The target is a polymerase beta nucleotidyltransferase domain-containing protein.

Target sequence: MEMIKNREFDEILSDFAKNENAKIFIFGSRARGDNYPASDIDIGILFEPGSADARFKISLIKEKFENSNIPQKVDVVNLNEVSENFKSEIMRDAVPWKG

Starting antibody Fv, with heavy (HC) and light (LC) chains each numbered sequentially: VH: EVQLQQSGPELVKPGASVKMSCKASGYTFTNANMHWVKQKPGQGLEWIGYIIPYYGDTKYNEKFKGKATLTSDKSSSTAYMELSSLTSEDSAVYYCARGKRMGYWGQGTLVTVSA VL: DIVMTQSPATLSVTPGDRVSLSCRASQSIGNTLHWYRQKSHESPRLLIKYASELVSGIPSRFSGSGSGSDFTLSINSVEPEDVGVYYCQNHNYDSSTFGSGTKLEIK

The two are predicted to dock like this:
Amino acid sequence: MEMIKNREFDEILSDFAKNENAKIFIFGSRARGDNYPASDIDIGILFEPGSADARFKISLIKEKFENSNIPQKVDVVNLNEVSENFKSEIMRDAVPWKG
Amino acid sequence: EVQLQQSGPELVKPGASVKMSCKASGYTFTNANMHWVKQKPGQGLEWIGYIIPYYGDTKYNEKFKGKATLTSDKSSSTAYMELSSLTSEDSAVYYCARGKRMGYWGQGTLVTVSA
Amino acid sequence: DIVMTQSPATLSVTPGDRVSLSCRASQSIGNTLHWYRQKSHESPRLLIKYASELVSGIPSRFSGSGSGSDFTLSINSVEPEDVGVYYCQNHNYDSSTFGSGTKLEIK
Repeated sequence: MEMIKNREFDEILSDFAKNENAKIFIFGSRARGDNYPASDIDIGILFEPGSADARFKISLIKEKFENSNIPQKVDVVNLNEVSENFKSEIMRDAVPWKG
Repeated sequence: EVQLQQSGPELVKPGASVKMSCKASGYTFTNANMHWVKQKPGQGLEWIGYIIPYYGDTKYNEKFKGKATLTSDKSSSTAYMELSSLTSEDSAVYYCARGKRMGYWGQGTLVTVSA
Repeated sequence: DIVMTQSPATLSVTPGDRVSLSCRASQSIGNTLHWYRQKSHESPRLLIKYASELVSGIPSRFSGSGSGSDFTLSINSVEPEDVGVYYCQNHNYDSSTFGSGTKLEIK
């Protein structure tokens, strides 16, 4: 599968992974490999129990992506807050992100 | 809350250089790229380039390679642009703007090149 | 290089009119198109991001549509404060391109 090759993308996710008790996944068309170059980037975050301020942390990482050189829209989903059906759909094709 | 404060207007002679500043506040300076945009009087917007303050890396519109030099100072949260070998074609307002979607813009720096 | 073509160059309207501004990219850019308004003697202001997402604080009379290479900014009931020049913009990893602008004015 074609992975996103961009230093700013990796830095934003690496910094998040260092500071947060959470697992990061790529999902959607890019995880399936049926994306176009301009397709959105779909990121799922699964926070560990006891994590605080998840909504704020999601908002902050979205802002970092918007202020980077990444042209695509980056959608960040809190996997702890979605319906079980939606989570199951996401996780069928999701690929763990490794820094 | 995010603010980009640009340096004041410049009146300069042809052949000289000018260096202008864009001081950022209200966010972590290294978390966002800084773009520069030219606008001649009565004309449209022309992208010059950007700098990644975290790394110091830059990208330029080919039209501005050799004309513009972008730098930044992390300790003062300030981005700079230097224009060299000025001609009357460089007379314009120059904006800094935060991020590729340019949600925040400085007030602009007027550069007038006059003999 | 991607060329962004805007039309019309000037649009003269009456308050209350519904207007549409066109932006065409020279190649497919997905949804990586953003719209700005620049009022006289002011910096540009971001209105719409990713072709159709209204920016917080922008009045709901503004909307954006399109994907690929053809995009539209719509104002469903123009107000006097909407006068200015409207720019579309595309960016990629290495560059950014603005359209030539559409000047919106009141008759």

All structures and binding effects described here are computed, not measured.

## Mutant 1

Changing LC aspartate 94 to leucine brings a large predicted decline in binding. This CDR-L3 aspartate makes no steady target contact, yet with leucine the complex cannot be modelled with confidence. The contacts do not explain the loss, and the starting design remains the current lead.

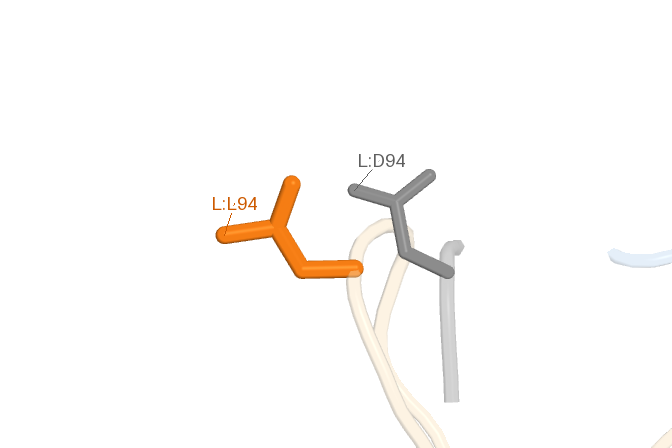
LC aspartate 94 to leucine, with the old side chain gray and the new one orange; target residues, otherwise blue, are too distant to be drawn. Throughout, dashed lines are the polar contacts of just the one model drawn; the text counts only contacts that most of the models share.

## Mutant 2

A mutant combining HC tyrosine 55 to serine with LC histidine 91 to leucine is predicted to bind less strongly than the current lead. In CDR-H2, Tyr55 lies against target Arg7 and Glu11 and hydrogen-bonds to Glu11, whereas the short serine holds no steady contact. Either residue at LC 91 only grazes target Pro71. Loss of the ring is a plausible cause, but the effects are not separated. Neither replacement is kept.

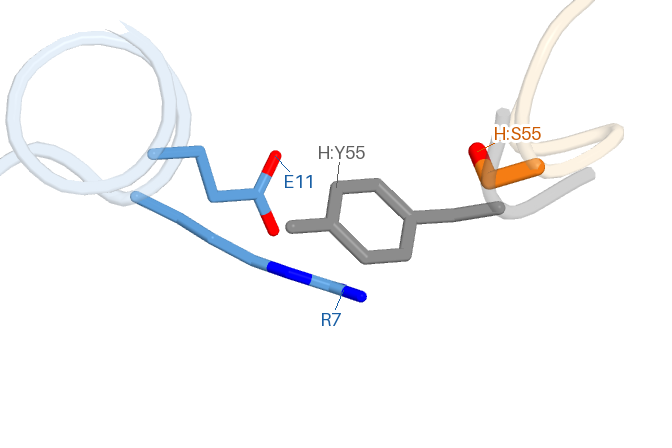
HC tyrosine 55 to serine, with target Arg7 and Glu11.

## Mutant 3

In the model, LC tyrosine 50 to phenylalanine lowers affinity. The CDR-L2 ring still rests on target Lys73 and now also meets Gln72. Around target Asn69, however, the HC Tyr50 hydrogen bond and LC Tyr93 packing disappear, while HC Asn33 and His35 gain contacts. This rearrangement may account for the decline, and tyrosine is retained.

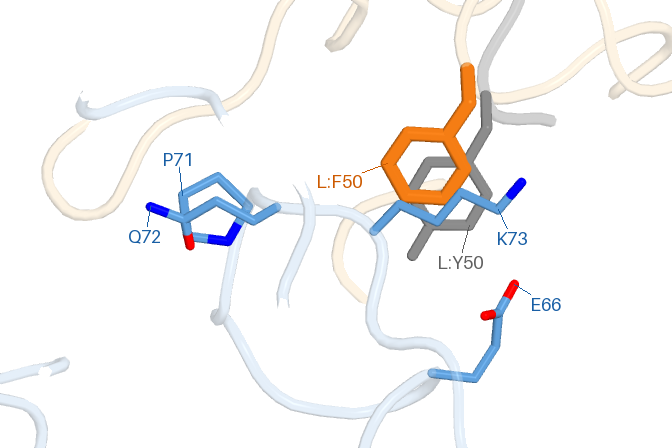
LC tyrosine 50 to phenylalanine, with target Glu66, Pro71, Gln72 and Lys73.

## Mutant 4

Changing HC tyrosine 54 to arginine improves predicted binding. The CDR-H2 tyrosine only brushes target Glu11, while arginine forms salt bridges with Glu11 and Asp15. These acidic residues lie one helical turn apart, an arrangement that appears to suit a long, positively charged side chain. This mutant becomes the current lead.

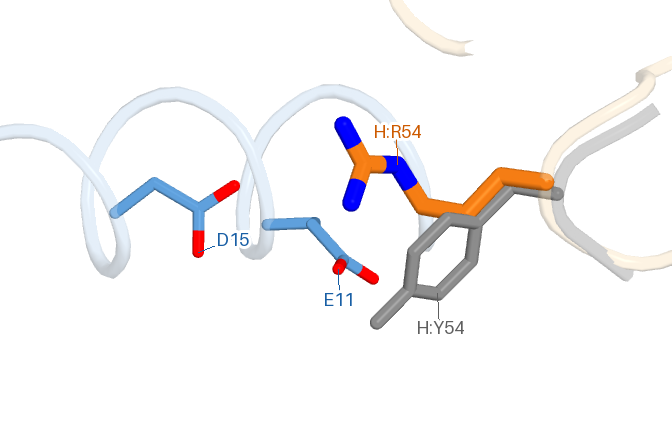
HC tyrosine 54 to arginine, with target Glu11 and Asp15.

## Mutant 5

The HC arginine 101 to valine mutant is predicted to bind more strongly than the current lead. This CDR-H3 position gives up a salt bridge and a hydrogen bond to target Glu66, keeping only its packing there. HC Lys100 gains a hydrogen bond to the backbone of target Ser68, and LC His91 takes over from LC Thr32 against target Pro71. A compact side chain may let the loop seat better, and LC Lys49 already offers Glu66 a positive partner. Valine is carried forward.

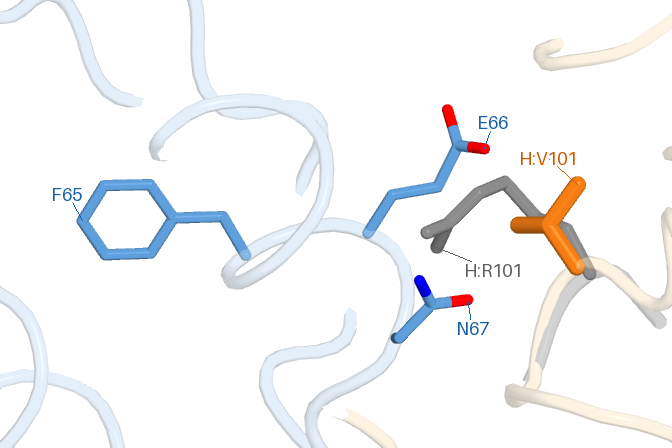
HC arginine 101 to valine, with target Phe65, Glu66 and Asn67.

## Mutant 6

According to the model, LC threonine 32 to isoleucine together with LC tyrosine 93 to arginine raises affinity. In CDR-L1, threonine scarcely reaches target Pro71, whereas the larger, nonpolar isoleucine fits against target Ala38, Pro71 and Gln72. In CDR-L3, arginine keeps the tyrosine's contact with target Asn69 but loses that with Pro71. Fuller packing at LC 32 could explain the gain, although neither replacement is tested alone. Both enter the current lead.

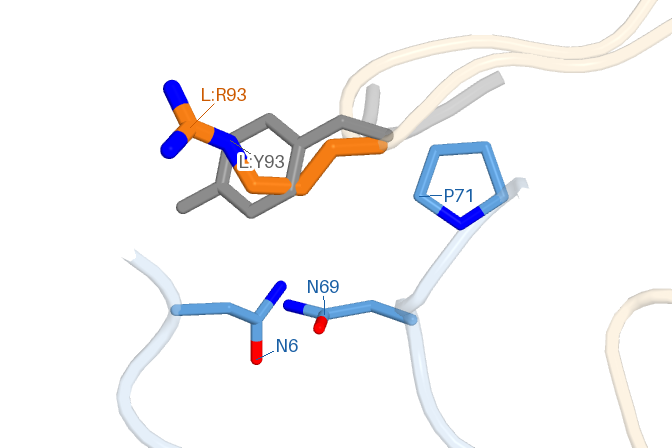
LC tyrosine 93 to arginine, with target Asn6, Asn69 and Pro71.

## Mutant 7

Changing HC alanine 32 to proline weakens predicted binding. Both residues sit against target Asn67, but packing is lost between HC Asn31 and target Lys64, HC Tyr55 and target Glu11, and HC Arg98 and target Asn67. Proline restricts the backbone and may shift CDR-H1 and its neighbors. Alanine stays.

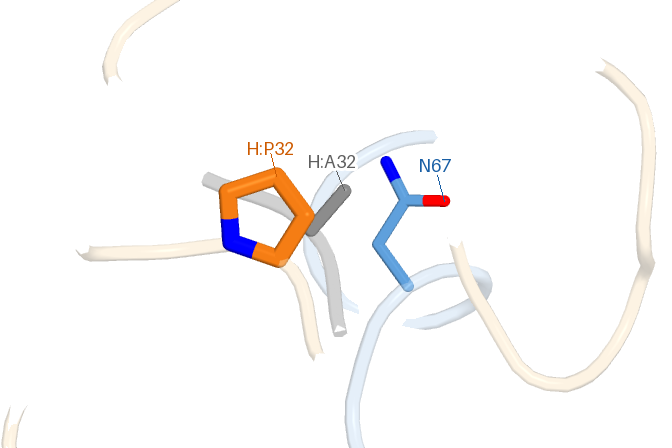
HC alanine 32 to proline, with target Asn67.

## Mutant 8

The LC glutamate 53 to arginine mutant is expected to bind about as strongly as the current lead. The CDR-L2 salt bridge to target Lys73 gives way to neighboring like charges, while packing on the lysine persists. Tolerance of this reversal suggests that the salt bridge contributes little. Glutamate is retained.

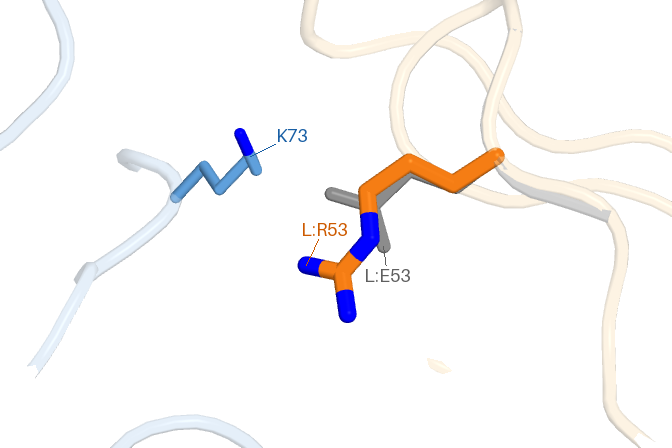
LC glutamate 53 to arginine, with target Lys73.

## Mutant 9

The model indicates that LC isoleucine 29 to glutamate reduces affinity. Either side chain makes only marginal contact with target Ala38, but HC Arg98 loses its packing on target Asn67, as does LC Arg93 on target Asn69. A hydrophobic residue here commonly anchors CDR-L1, so a charge may disturb the interface indirectly. The replacement is dropped.

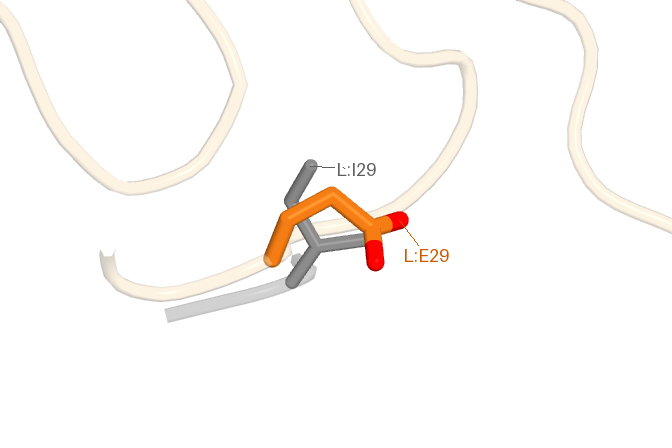
LC isoleucine 29 to glutamate, with no target residue near enough to be drawn.

## Mutant 10

Changing HC glycine 99 to threonine causes a large fall in predicted binding. Threonine packs against target Asn67, which glycine only skims. However, HC Arg98 loses its own contact with Asn67, HC Asn31 leaves target Lys64, and the salt bridge from HC Arg54 to target Asp15 breaks. CDR-H3 may lack room for a side chain here, so that the new contact costs others. Glycine stays.

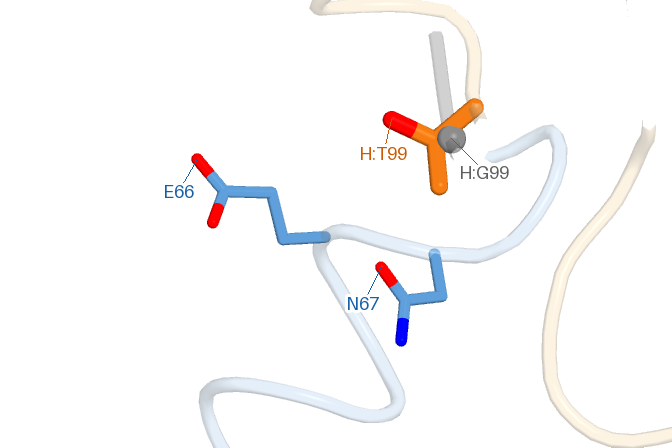
HC glycine 99 to threonine, with target Glu66 and Asn67.

## Mutant 11

Predicted binding of the LC histidine 91 to phenylalanine mutant roughly matches that of the current lead. Phenylalanine preserves packing on target Pro71 and extends to Asn69, while LC Arg93 gains contact with Pro71 and a hydrogen bond to the backbone of target Lys5. Either ring seems adequate, since the added contacts bring no clear benefit. Histidine is retained.

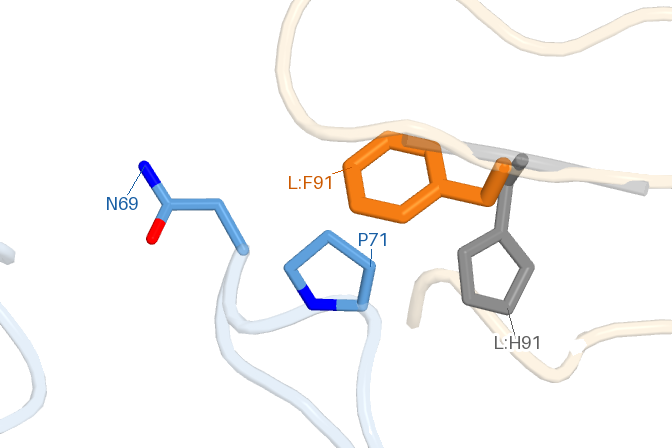
LC histidine 91 to phenylalanine, with target Asn69 and Pro71.

## Mutant 12

In the model, HC alanine 32 to leucine combined with HC valine 101 to serine sharply lowers affinity. Leucine, though larger, makes less contact with target Asn67, and serine trades packing on target Glu66 for a hydrogen bond. HC Asn33 still bonds to Asn67, but no longer backbone to backbone. HC Asn31 leaves target Lys64, and HC Tyr50 loses its hydrogen bond to target Asn69. Crowding in CDR-H1 or lost packing in CDR-H3 could be responsible, and neither replacement is kept.

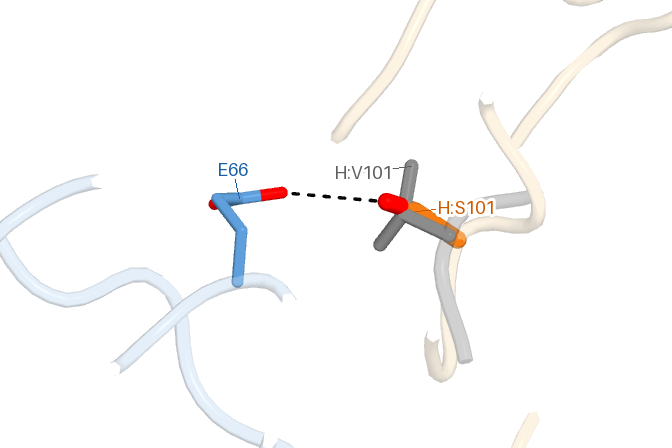
HC valine 101 to serine, with target Glu66.

## Mutant 13

Changing HC glycine 99 to leucine produces a steep decline in predicted binding. The faint contact with target Asn67 vanishes, as do the HC Arg98 salt bridge to target Glu63 and the packing of HC Asn31 and Asn33 on target Lys64 and Ser68, respectively. Together with the threonine result, this suggests that the loop needs glycine's small size or backbone freedom. The current lead is unchanged.

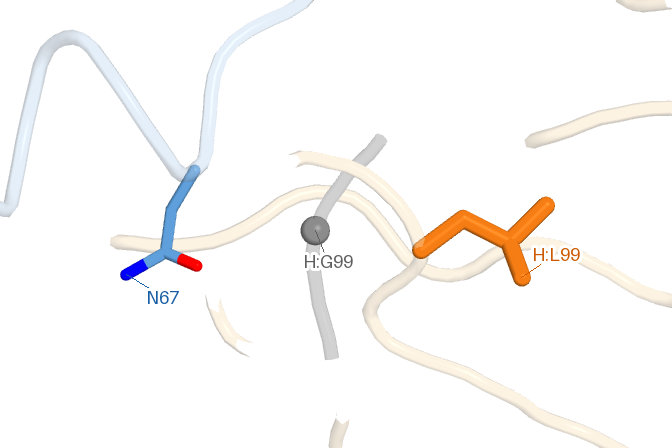
HC glycine 99 to leucine, with target Asn67.

## Mutant 14

A mutant carrying HC alanine 32 to histidine and HC arginine 98 to asparagine is predicted to bind less strongly than the current lead. Histidine keeps contact with target Asn67 and adds packing and a hydrogen bond at target Glu63. Asparagine gives up the arginine's salt bridge to Glu63 and hardly reaches Asn67. The new bond may be a poor substitute for the charge pair, or histidine may be too bulky. Both replacements are dropped.

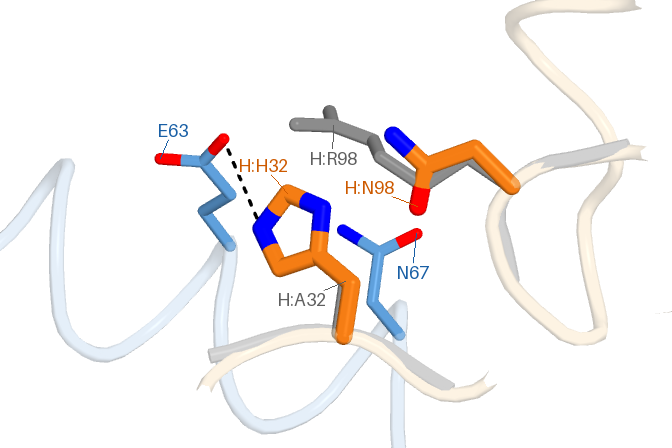
HC alanine 32 to histidine and HC arginine 98 to asparagine, with target Glu63 and Asn67.

## Mutant 15

According to the model, HC tyrosine 55 to phenylalanine leaves affinity essentially unaltered. The hydrogen bond to target Glu11 is lost, but the ring still lies against target Arg7 and Glu11. Read alongside the serine in mutant 2, this suggests that the ring matters more than the hydroxyl. Tyrosine is retained.

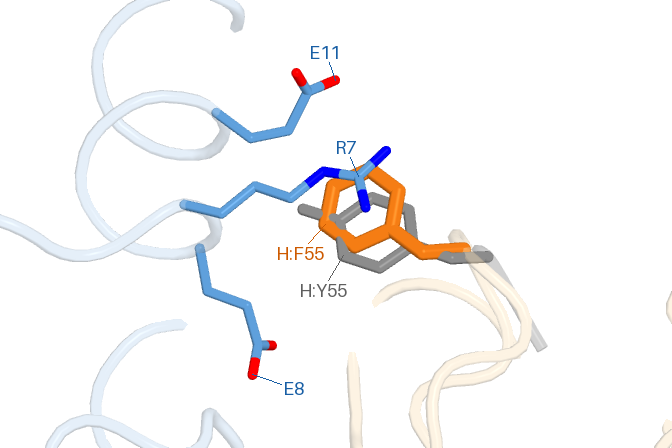
HC tyrosine 55 to phenylalanine, with target Arg7, Glu8 and Glu11.

## Final design and target preferences

The best design is mutant 6, which carries HC Arg54, HC Val101, LC Ile32 and LC Arg93. It is predicted to bind far better than the starting design, and its interface is modelled with confidence.

Final sequences: VH: EVQLQQSGPELVKPGASVKMSCKASGYTFTNANMHWVKQKPGQGLEWIGYIIPRYGDTKYNEKFKGKATLTSDKSSSTAYMELSSLTSEDSAVYYCARGKVMGYWGQGTLVTVSA VL: DIVMTQSPATLSVTPGDRVSLSCRASQSIGNILHWYRQKSHESPRLLIKYASELVSGIPSRFSGSGSGSDFTLSINSVEPEDVGVYYCQNHNRDSSTFGSGTKLEIK

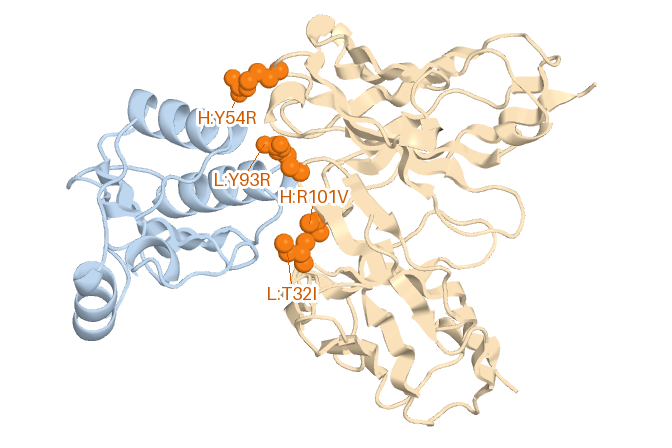
The whole final complex, with the target pale blue, the binder pale orange and side chains that differ from the start as orange spheres.

Along the target helix bearing Arg7, Glu11 and Asp15, the predictions favor a positive side chain at HC 54 and an aromatic ring at HC 55, with HC Asp57 pairing with target Arg7. At the helix spanning target Glu63 to Asn67, they favor compact valine over arginine at HC 101, glycine at HC 99, alanine at HC 32 and, less certainly, arginine at HC 98.

The target loop that follows is held by hydrogen bonds from HC Tyr50 and Lys100, neither of which is varied here. Around target Pro71, the predictions favor nonpolar packing from LC Ile32, supported only in combination with LC Arg93, and accept histidine or phenylalanine at LC 91. Near target Lys73, they prefer tyrosine to phenylalanine at LC 50 but tolerate either charge at LC 53.

The predictions argue against added bulk at HC 99 and proline at HC 32. They also disfavor a negative charge at LC 29 and leucine at LC 94, although these positions make little or no target contact.